# A nanobody against a Cellvibrionaceae NUDIX protein

The target is a NUDIX domain-containing protein from Cellvibrionaceae: MDKACPVVLRNRENQLEILAFRHPLAGTQLVKGTIEPGEASFAASQRELFEEAGITLKAKDQLLKWQRRPDEPIWDIWVMEPGDHLPDCWDHYCEDDGGRLFHYFWHPLSLSTDSEWHPVFVDALTAIRETIVNTQHWRVK

The binder starts as this nanobody: QLQLVESGGGLVQAGGSMRLSCAASRNIENDAMGWHRQAPGKQRELVAKIIGDSTSYADSVKGRFTISRDNTKNTVYLQMNSLKVEDTAVYYCAAYDYDPDKLYWGQGTQVTVSS

This is the structural model for those sequences.
């Protein structure tokens, strides 16, 4: 099943930051979830962001469709409304699989991932960063 | 569905070594893997975990236990050295699948450390 990934960015001290969270057992990840039958991927992005992070933002632009490997799901990655008004960090209780507390924080987009990042999301973040950088590079030239 | 089967437990003298194995029913490359233990009358506690190549350990086992994995064999290991009587427990393999965000458990293997 294809996935929706809502990318939330903010500008902090002239640097872009991306919203991430720490899973208590599995490390640092980005919000994502399965697109339901008949659901548009932008709607899935909005729904998953509310369910997993407790925030409501509209999807603005499709950033990329990304497939990590040929046998893995395609991620439909959306840039959401800017998150500049959101707190620097917060906790959100997610009821899935008996309930877990996710800790949300902002990762500078230019910063390398540390060893706490889940490897699938290291790859996702790399693809997101490259897409954003290539767009900015083209426009600056 | 993911099934996990632990093996390698048994009786060992204090100061000895033991290696546990956890065979997974599918590729676990994308899973966060861990070993937990439950001593009689106590709550289950995380002992070691591995996410990608990053490992972490409970303070009570640091320097004595090593978690590792072989993704080509779908297997996770716990090498336990300098065993103490307090390490006596049922040891459980756990896997966290980031999609669909589900935690899977094995049936456990008994480790008994005698003085």
């Amino acid at each position: 099943m294809d996935k929706a990934c809502p990318v939330v960015l903010r500008n902090r001290e002239n640097q872009l930051e991306i919203l991430a969270f720490r899973h208590p057992l599995a490390g640092t990840q980005l919000v994502k979830g399965t697109i339901e039958p008949g659901e548009a991927s932008f709607a899935a992005s909005q729904r998953e962001l509310f369910e997993e992070a407790g925030i409501t933002l509209k999807a603005k632009d499709q950033l990329l469709k990304w497939q990590r490997r040929p046998d893995e799901p395609i991620w439909d990655i959306w840039v959401m409304e800017p998150g500049d008004h959101l707190p620097d960090c917060w906790d959100h209780y997610c009821e899935d699989d008996g309930g877990r507390l996710f800790h949300y924080f902002w990762h500078p987009l230019s910063l390398s991932t540390d060893s706490e990042w889940h490897p699938v999301f290291v790859d996702a973040l790399t693809a997101i960063r490259e897409t954003i950088v290539n767009t900015q590079h083209w426009r600056v030239k | 569905q993911l099934q996990l089967v632990e093996s390698g437990g048994g009786l060992v003298q204090a100061g000895g070594s033991m290696r546990l194995s956890c065979a997974a029913s599918r590729n676990i490359e994308n899973d966060a893997m861990g070993w937990h233990r439950q001593a009689p009358g106590k709550q289950r506690e995380l002992v070691a975990k591995i996410i990608g190549d990053s490992t972490s350990y409970a303070d009570s086992v640091k320097g004595r236990f090593t978690i590792s994995r072989d993704n080509t064999k779908n297997t996770v290991y716990l090498q336990m050295n300098s065993l103490k009587v307090e390490d006596t427990a049922v040891y459980y393999c756990a896997a966290y699948d980031y999609d669909p965000d589900k935690l899977y458990w094995g049936q456990g293997t008994q480790v008994t450390v005698s003085s």

The site centres on the target's loop around Leu25 and Ala26 and its stretch from His118 to Phe121, bordered by the charged target residues Lys3, Lys32, Arg69, Asp97 and Arg100. All three binding loops of the nanobody, CDR1 to CDR3, reach this surface. Residues are numbered sequentially along each chain, without an antibody scheme.

All structures and effects here are computed, and none has been confirmed by experiment. Each candidate is made from, and compared with, the best design so far, called the baseline.

## CDR2 and the tail of CDR3

I51F enlarges the binder's Ile51, which rests against target Ala26. The substitution is predicted to be harmful. The phenylalanine keeps that contact and also reaches target Gly27 and Glu116 through Pro119. Touching more residues need not mean fitting better, and the ring may be too bulky here.

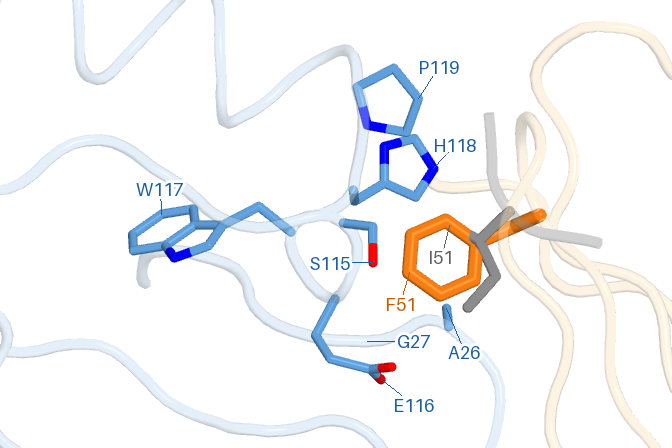
I51F near target Ala26, Gly27 and Ser115 through Pro119, with the old side chain gray, the new one orange and the target's residues blue. These views use one predicted model apiece and draw its polar contacts as dashes; the text goes by what most predictions agree on, which may be fewer bonds.

T55P replaces the binder's Thr55, which has no lasting contact with the target. The predicted effect is positive, and this candidate becomes the baseline. Proline also stays clear of the target, but binder Lys49 gains a hydrogen bond to the backbone of target Pro24, while binder Ser54 leaves target Ser115. Proline restricts the backbone, so it may act by shaping CDR2.

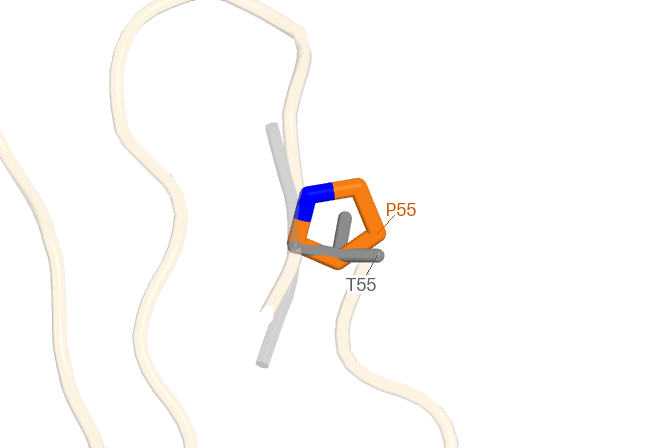
T55P, with no target residue near enough to draw.

I51V and L103V shorten two binder side chains: Ile51, against target Ala26, and Leu103, which leans on target Asp97 and hydrogen-bonds to it through its own backbone. The pair is predicted to be tolerated, with no clear gain, so the baseline stays. Binder Val51 still meets Ala26, and Val103 keeps the backbone bond while touching target Leu25. Smaller aliphatic residues apparently suffice.

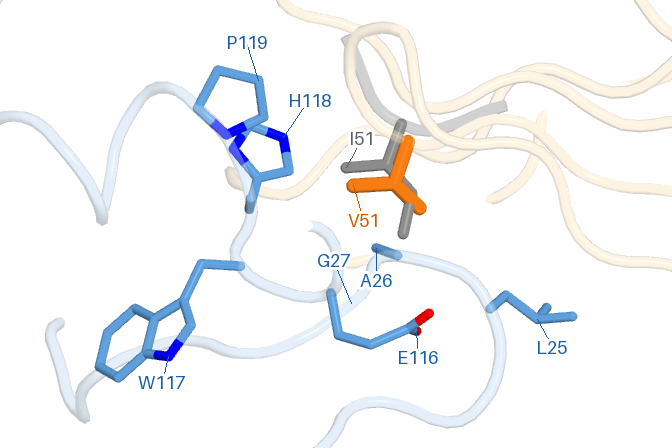
I51V beside target Leu25 through Gly27 and Glu116 through Pro119.

D101S and L103E together move a negative charge along CDR3. Binder Asp101 forms a salt bridge with target Lys32 but lies near the like-charged target Glu52, and binder Leu103 sits against target Asp97. The pair is predicted to be advantageous, and both substitutions are kept.

The serine only grazes Asp97. The glutamate keeps the leucine's contacts and forms a salt bridge with target Arg100, despite the nearby charge of Asp97, while binder Asp99 takes over the pairing with Lys32. Relief of repulsion near Glu52 and the new salt bridge are both plausible causes, and this candidate cannot separate them.

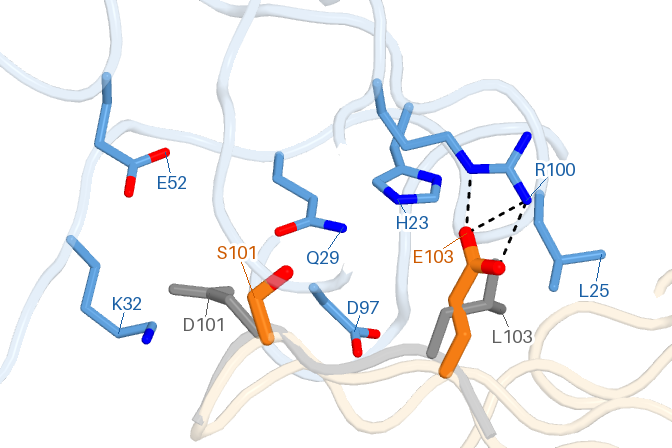
D101S and L103E among target His23, Lys32, Glu52, Asp97 and Arg100.

## CDR1 and the base of CDR2

D31F puts an aromatic ring in place of the binder's Asp31, which makes no stable target contact. It is predicted to be damaging. The ring finds no partner either, so the contacts do not explain the result.

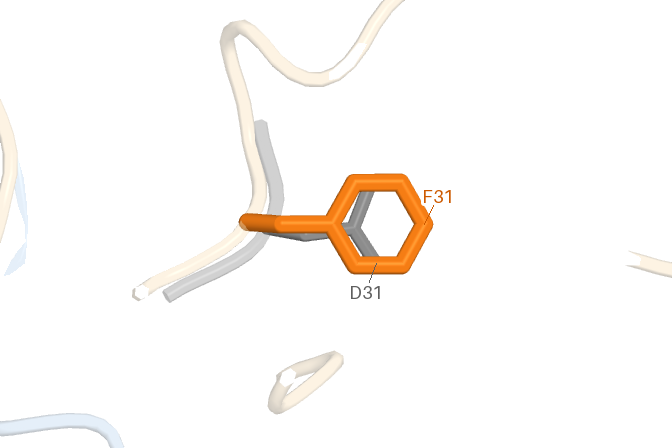
D31F, with no target residue within drawing range.

K49N alters the binder's Lys49, which hydrogen-bonds to the backbone of target Pro24, lies against target Leu25 and pairs with target Glu116. The change is predicted to be harmless but brings no advance and is not kept. Asparagine gives up those contacts and bonds to the backbone of Leu25, suggesting that the salt bridge is dispensable when a polar link to this loop remains.

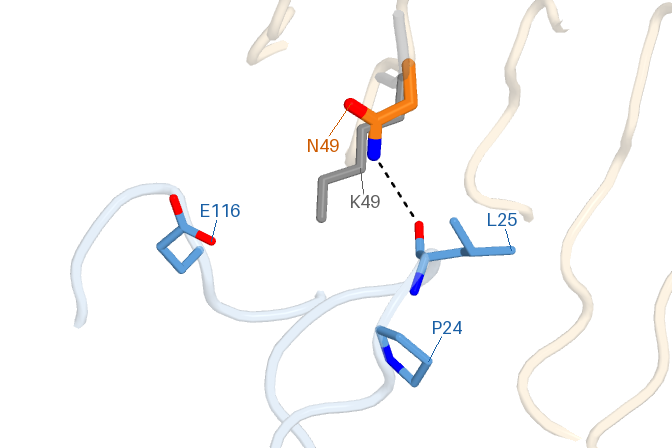
K49N with target Pro24, Leu25 and Glu116.

## The body of CDR3

P100E replaces the binder's Pro100, which has no regular partner on the target. It is predicted to be helpful and joins the baseline. The glutamate has no partner either, but contacts shift elsewhere. Binder Ala32 gains target Leu25, and binder Ile51 gains target Glu116 and His118, while binder Glu29 and Asn30 release target Arg69 and Arg68. Removing the proline may let the nanobody settle differently, although an effect of the charge is also possible.

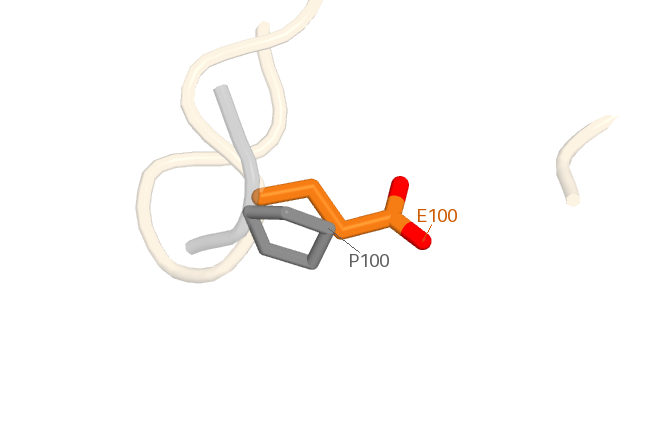
P100E, with no target residue close enough to appear.

Y96H shrinks the binder's Tyr96, which nestles against target His23, Leu25, Ala26 and Gln29. The predicted effect is negative. Histidine no longer reaches Gln29, and binder Tyr98 loses its hold on Ala26, even as CDR1 regains polar contacts. The larger ring probably helps seat CDR3 on this target loop.

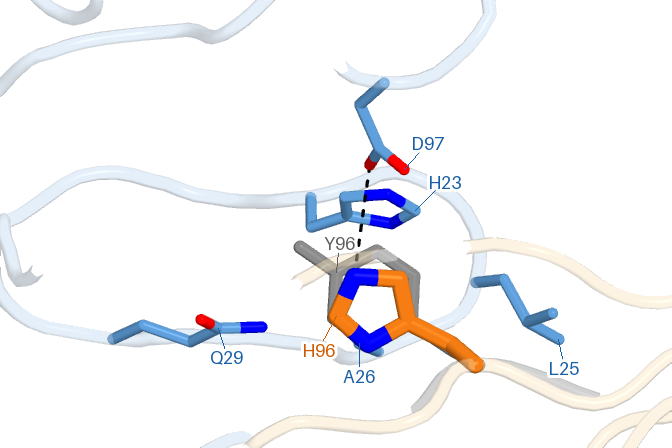
Y96H against target His23, Leu25, Ala26 and Gln29.

S101R puts a long, positive side chain at the binder's Ser101, which only brushes target Lys32 and Asp97. This candidate is predicted to be harmful. Arginine forms salt bridges with target Glu48, Glu52 and Asp96, but binder Ala32, Ile51 and Tyr96 each lose some packing. Reaching the acidic patch may pull the binder away from a better fit.

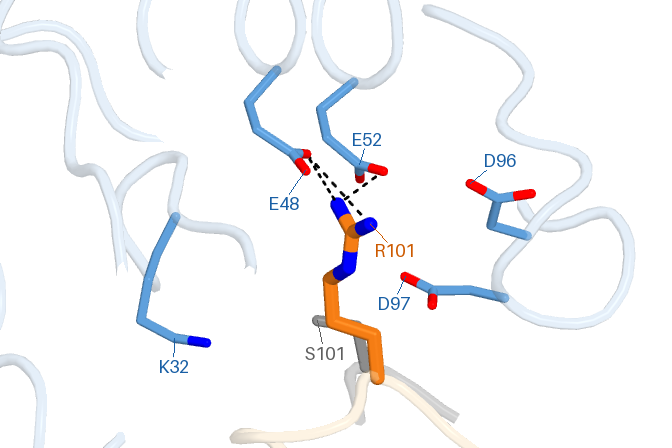
S101R with target Lys32, Glu48, Glu52, Asp96 and Asp97.

Y98H changes the binder's Tyr98, which lies among target Ala26, Gln29, His118 and Phe121. Its side chain hydrogen-bonds to the backbone of Ala26, and its own backbone to target Lys32. The substitution is predicted to be damaging. Histidine retains Lys32, His118 and Phe121 and adds target Val120, but loses Ala26 and Gln29. Tyrosine seems better able to span the two sides of the site.

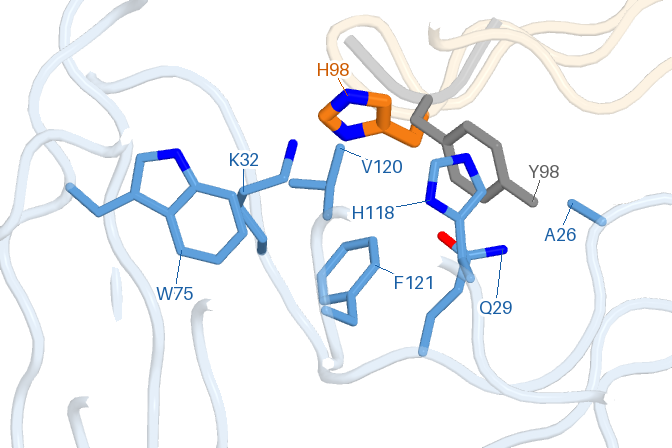
Y98H among target Ala26, Gln29, Lys32, His118, Val120 and Phe121.

## CDR2, CDR1 and the target's Leu25 loop

D53T removes a charge at the binder's Asp53, which does not consistently touch the target. The predicted effect is neutral, and the baseline is unchanged. Threonine also stays out of contact, so this side chain probably matters little to the interface.

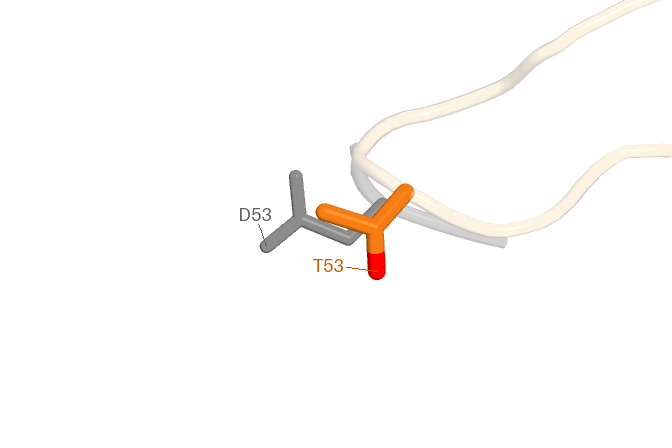
D53T, with no target residue near enough to show.

K49M puts an uncharged side chain of similar length at the binder's Lys49, the partner of target Pro24, Leu25 and Glu116. Here the predicted effect is negative. Methionine keeps only the packing against Leu25. Both asparagine and methionine lose the salt bridge, but only the tolerated asparagine bonds to the target's backbone, which points to that hydrogen bond as the more important feature.

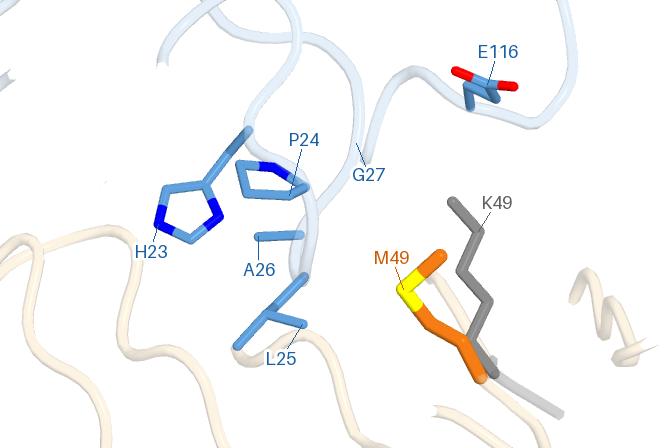
K49M beside target His23 through Gly27 and Glu116.

A32L enlarges the binder's Ala32, which sits against target Leu25 and Ala26. It is predicted to be harmful. Leucine touches only Ala26, while binder Lys49 loses target Pro24 and Leu25, and binder Ile51 loses Ala26. The extra bulk likely wedges these neighbours away from the loop.

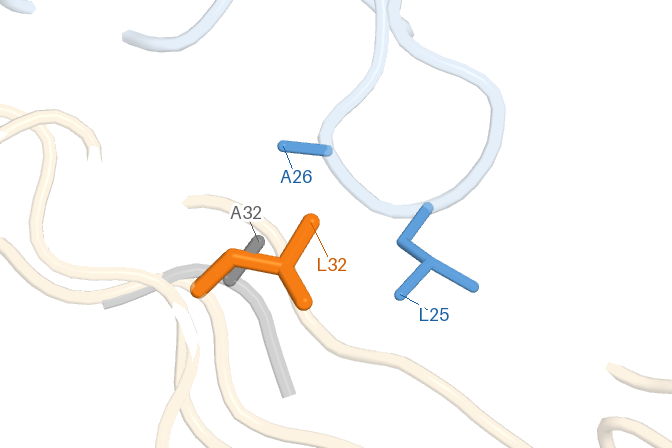
A32L next to target Leu25 and Ala26.

## Around the target's His118 stretch

S56K and Y98P change the binder's Ser56, which skims target Glu116, and Tyr98, which spans from target Ala26 to Phe121. The combination is predicted to be damaging. Lysine gains a hydrogen bond to target Ser115 and a salt bridge with Glu116, whereas proline keeps only target His118 and the backbone bond to target Lys32. Loss of the ring is a likely cause, given Y98H, but neither substitution is tested alone.

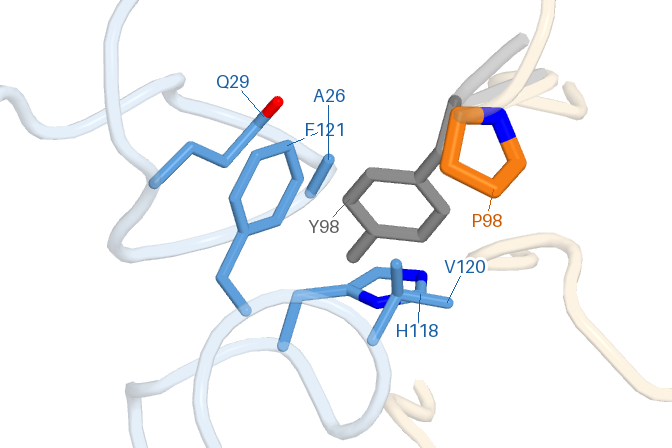
Y98P with target Ala26, Gln29, His118, Val120 and Phe121.

Y98F and K102R remove the hydroxyl that links binder Tyr98 to target Ala26 and replace binder Lys102, which lightly touches target Asp97. Together they are predicted to be harmful. Phenylalanine preserves the ring's packing but cannot bond to the Ala26 backbone, and arginine finds no lasting partner. The missing bond is common to every replacement of Tyr98, although K102R may share the responsibility here.

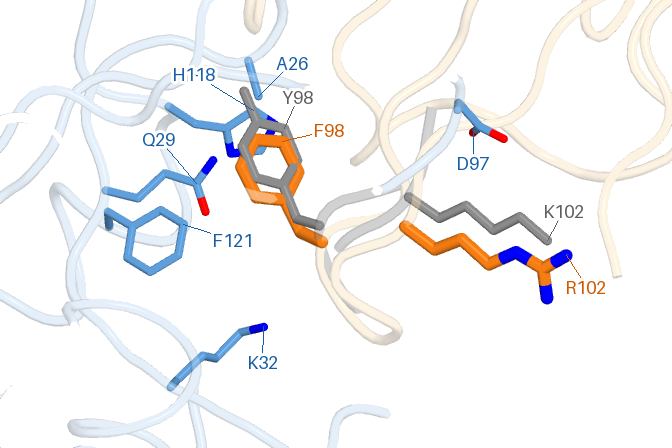
Y98F and K102R with target Ala26, Gln29, Lys32, Asp97, His118 and Phe121.

G52A adds a methyl group to the binder's Gly52, which just reaches target His118 and Pro119. The substitution is predicted to be advantageous and is carried forward. Alanine sits against Pro119, probably filling a small gap beside its nonpolar ring.

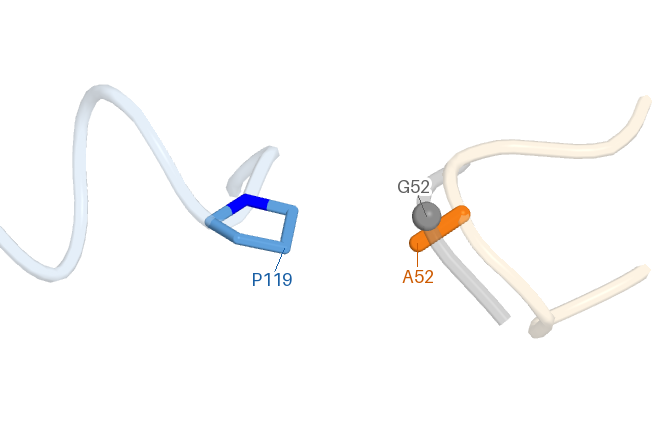
G52A beside target Pro119.

## The whole interface

The best design carries G52A, T55P, P100E, D101S and L103E. It is predicted to be far better than the start, and its interface is modelled with confidence.

Its sequence is: QLQLVESGGGLVQAGGSMRLSCAASRNIENDAMGWHRQAPGKQRELVAKIIADSPSYADSVKGRFTISRDNTKNTVYLQMNSLKVEDTAVYYCAAYDYDESKEYWGQGTQVTVSS

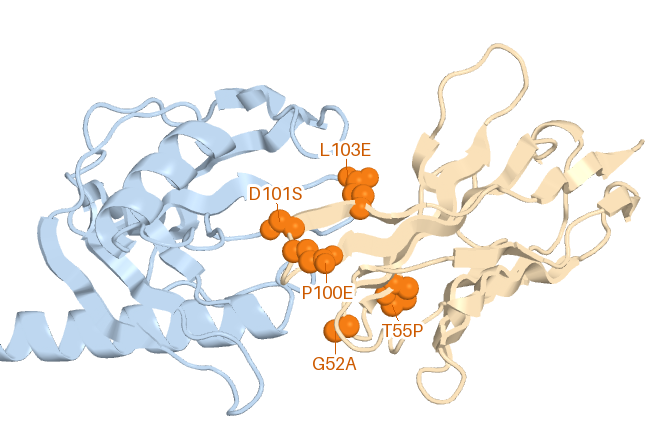
The final complex, with the target pale blue, the binder pale orange and the side chains that differ from the start as orange spheres.

The predictions favor a binder that fits closely against both the target's Ala26 loop and its His118 stretch. On the binder, that means tyrosines at 96 and 98, a side chain at 49 that can hydrogen-bond to the target's backbone, alanines at 32 and 52, and a modest aliphatic residue at 51. At the charged border, binder Asp99 pairs with target Lys3, and binder Glu103, favored together with Ser101, pairs with target Arg100. Binder Pro55 and Glu100 appear to help indirectly.

The predictions disfavor extra bulk at binder positions 32 and 51, replacement of either tyrosine, methionine at 49, phenylalanine at 31 and arginine at 101. New salt bridges appear to be a poor trade when they cost packing at the centre of the site.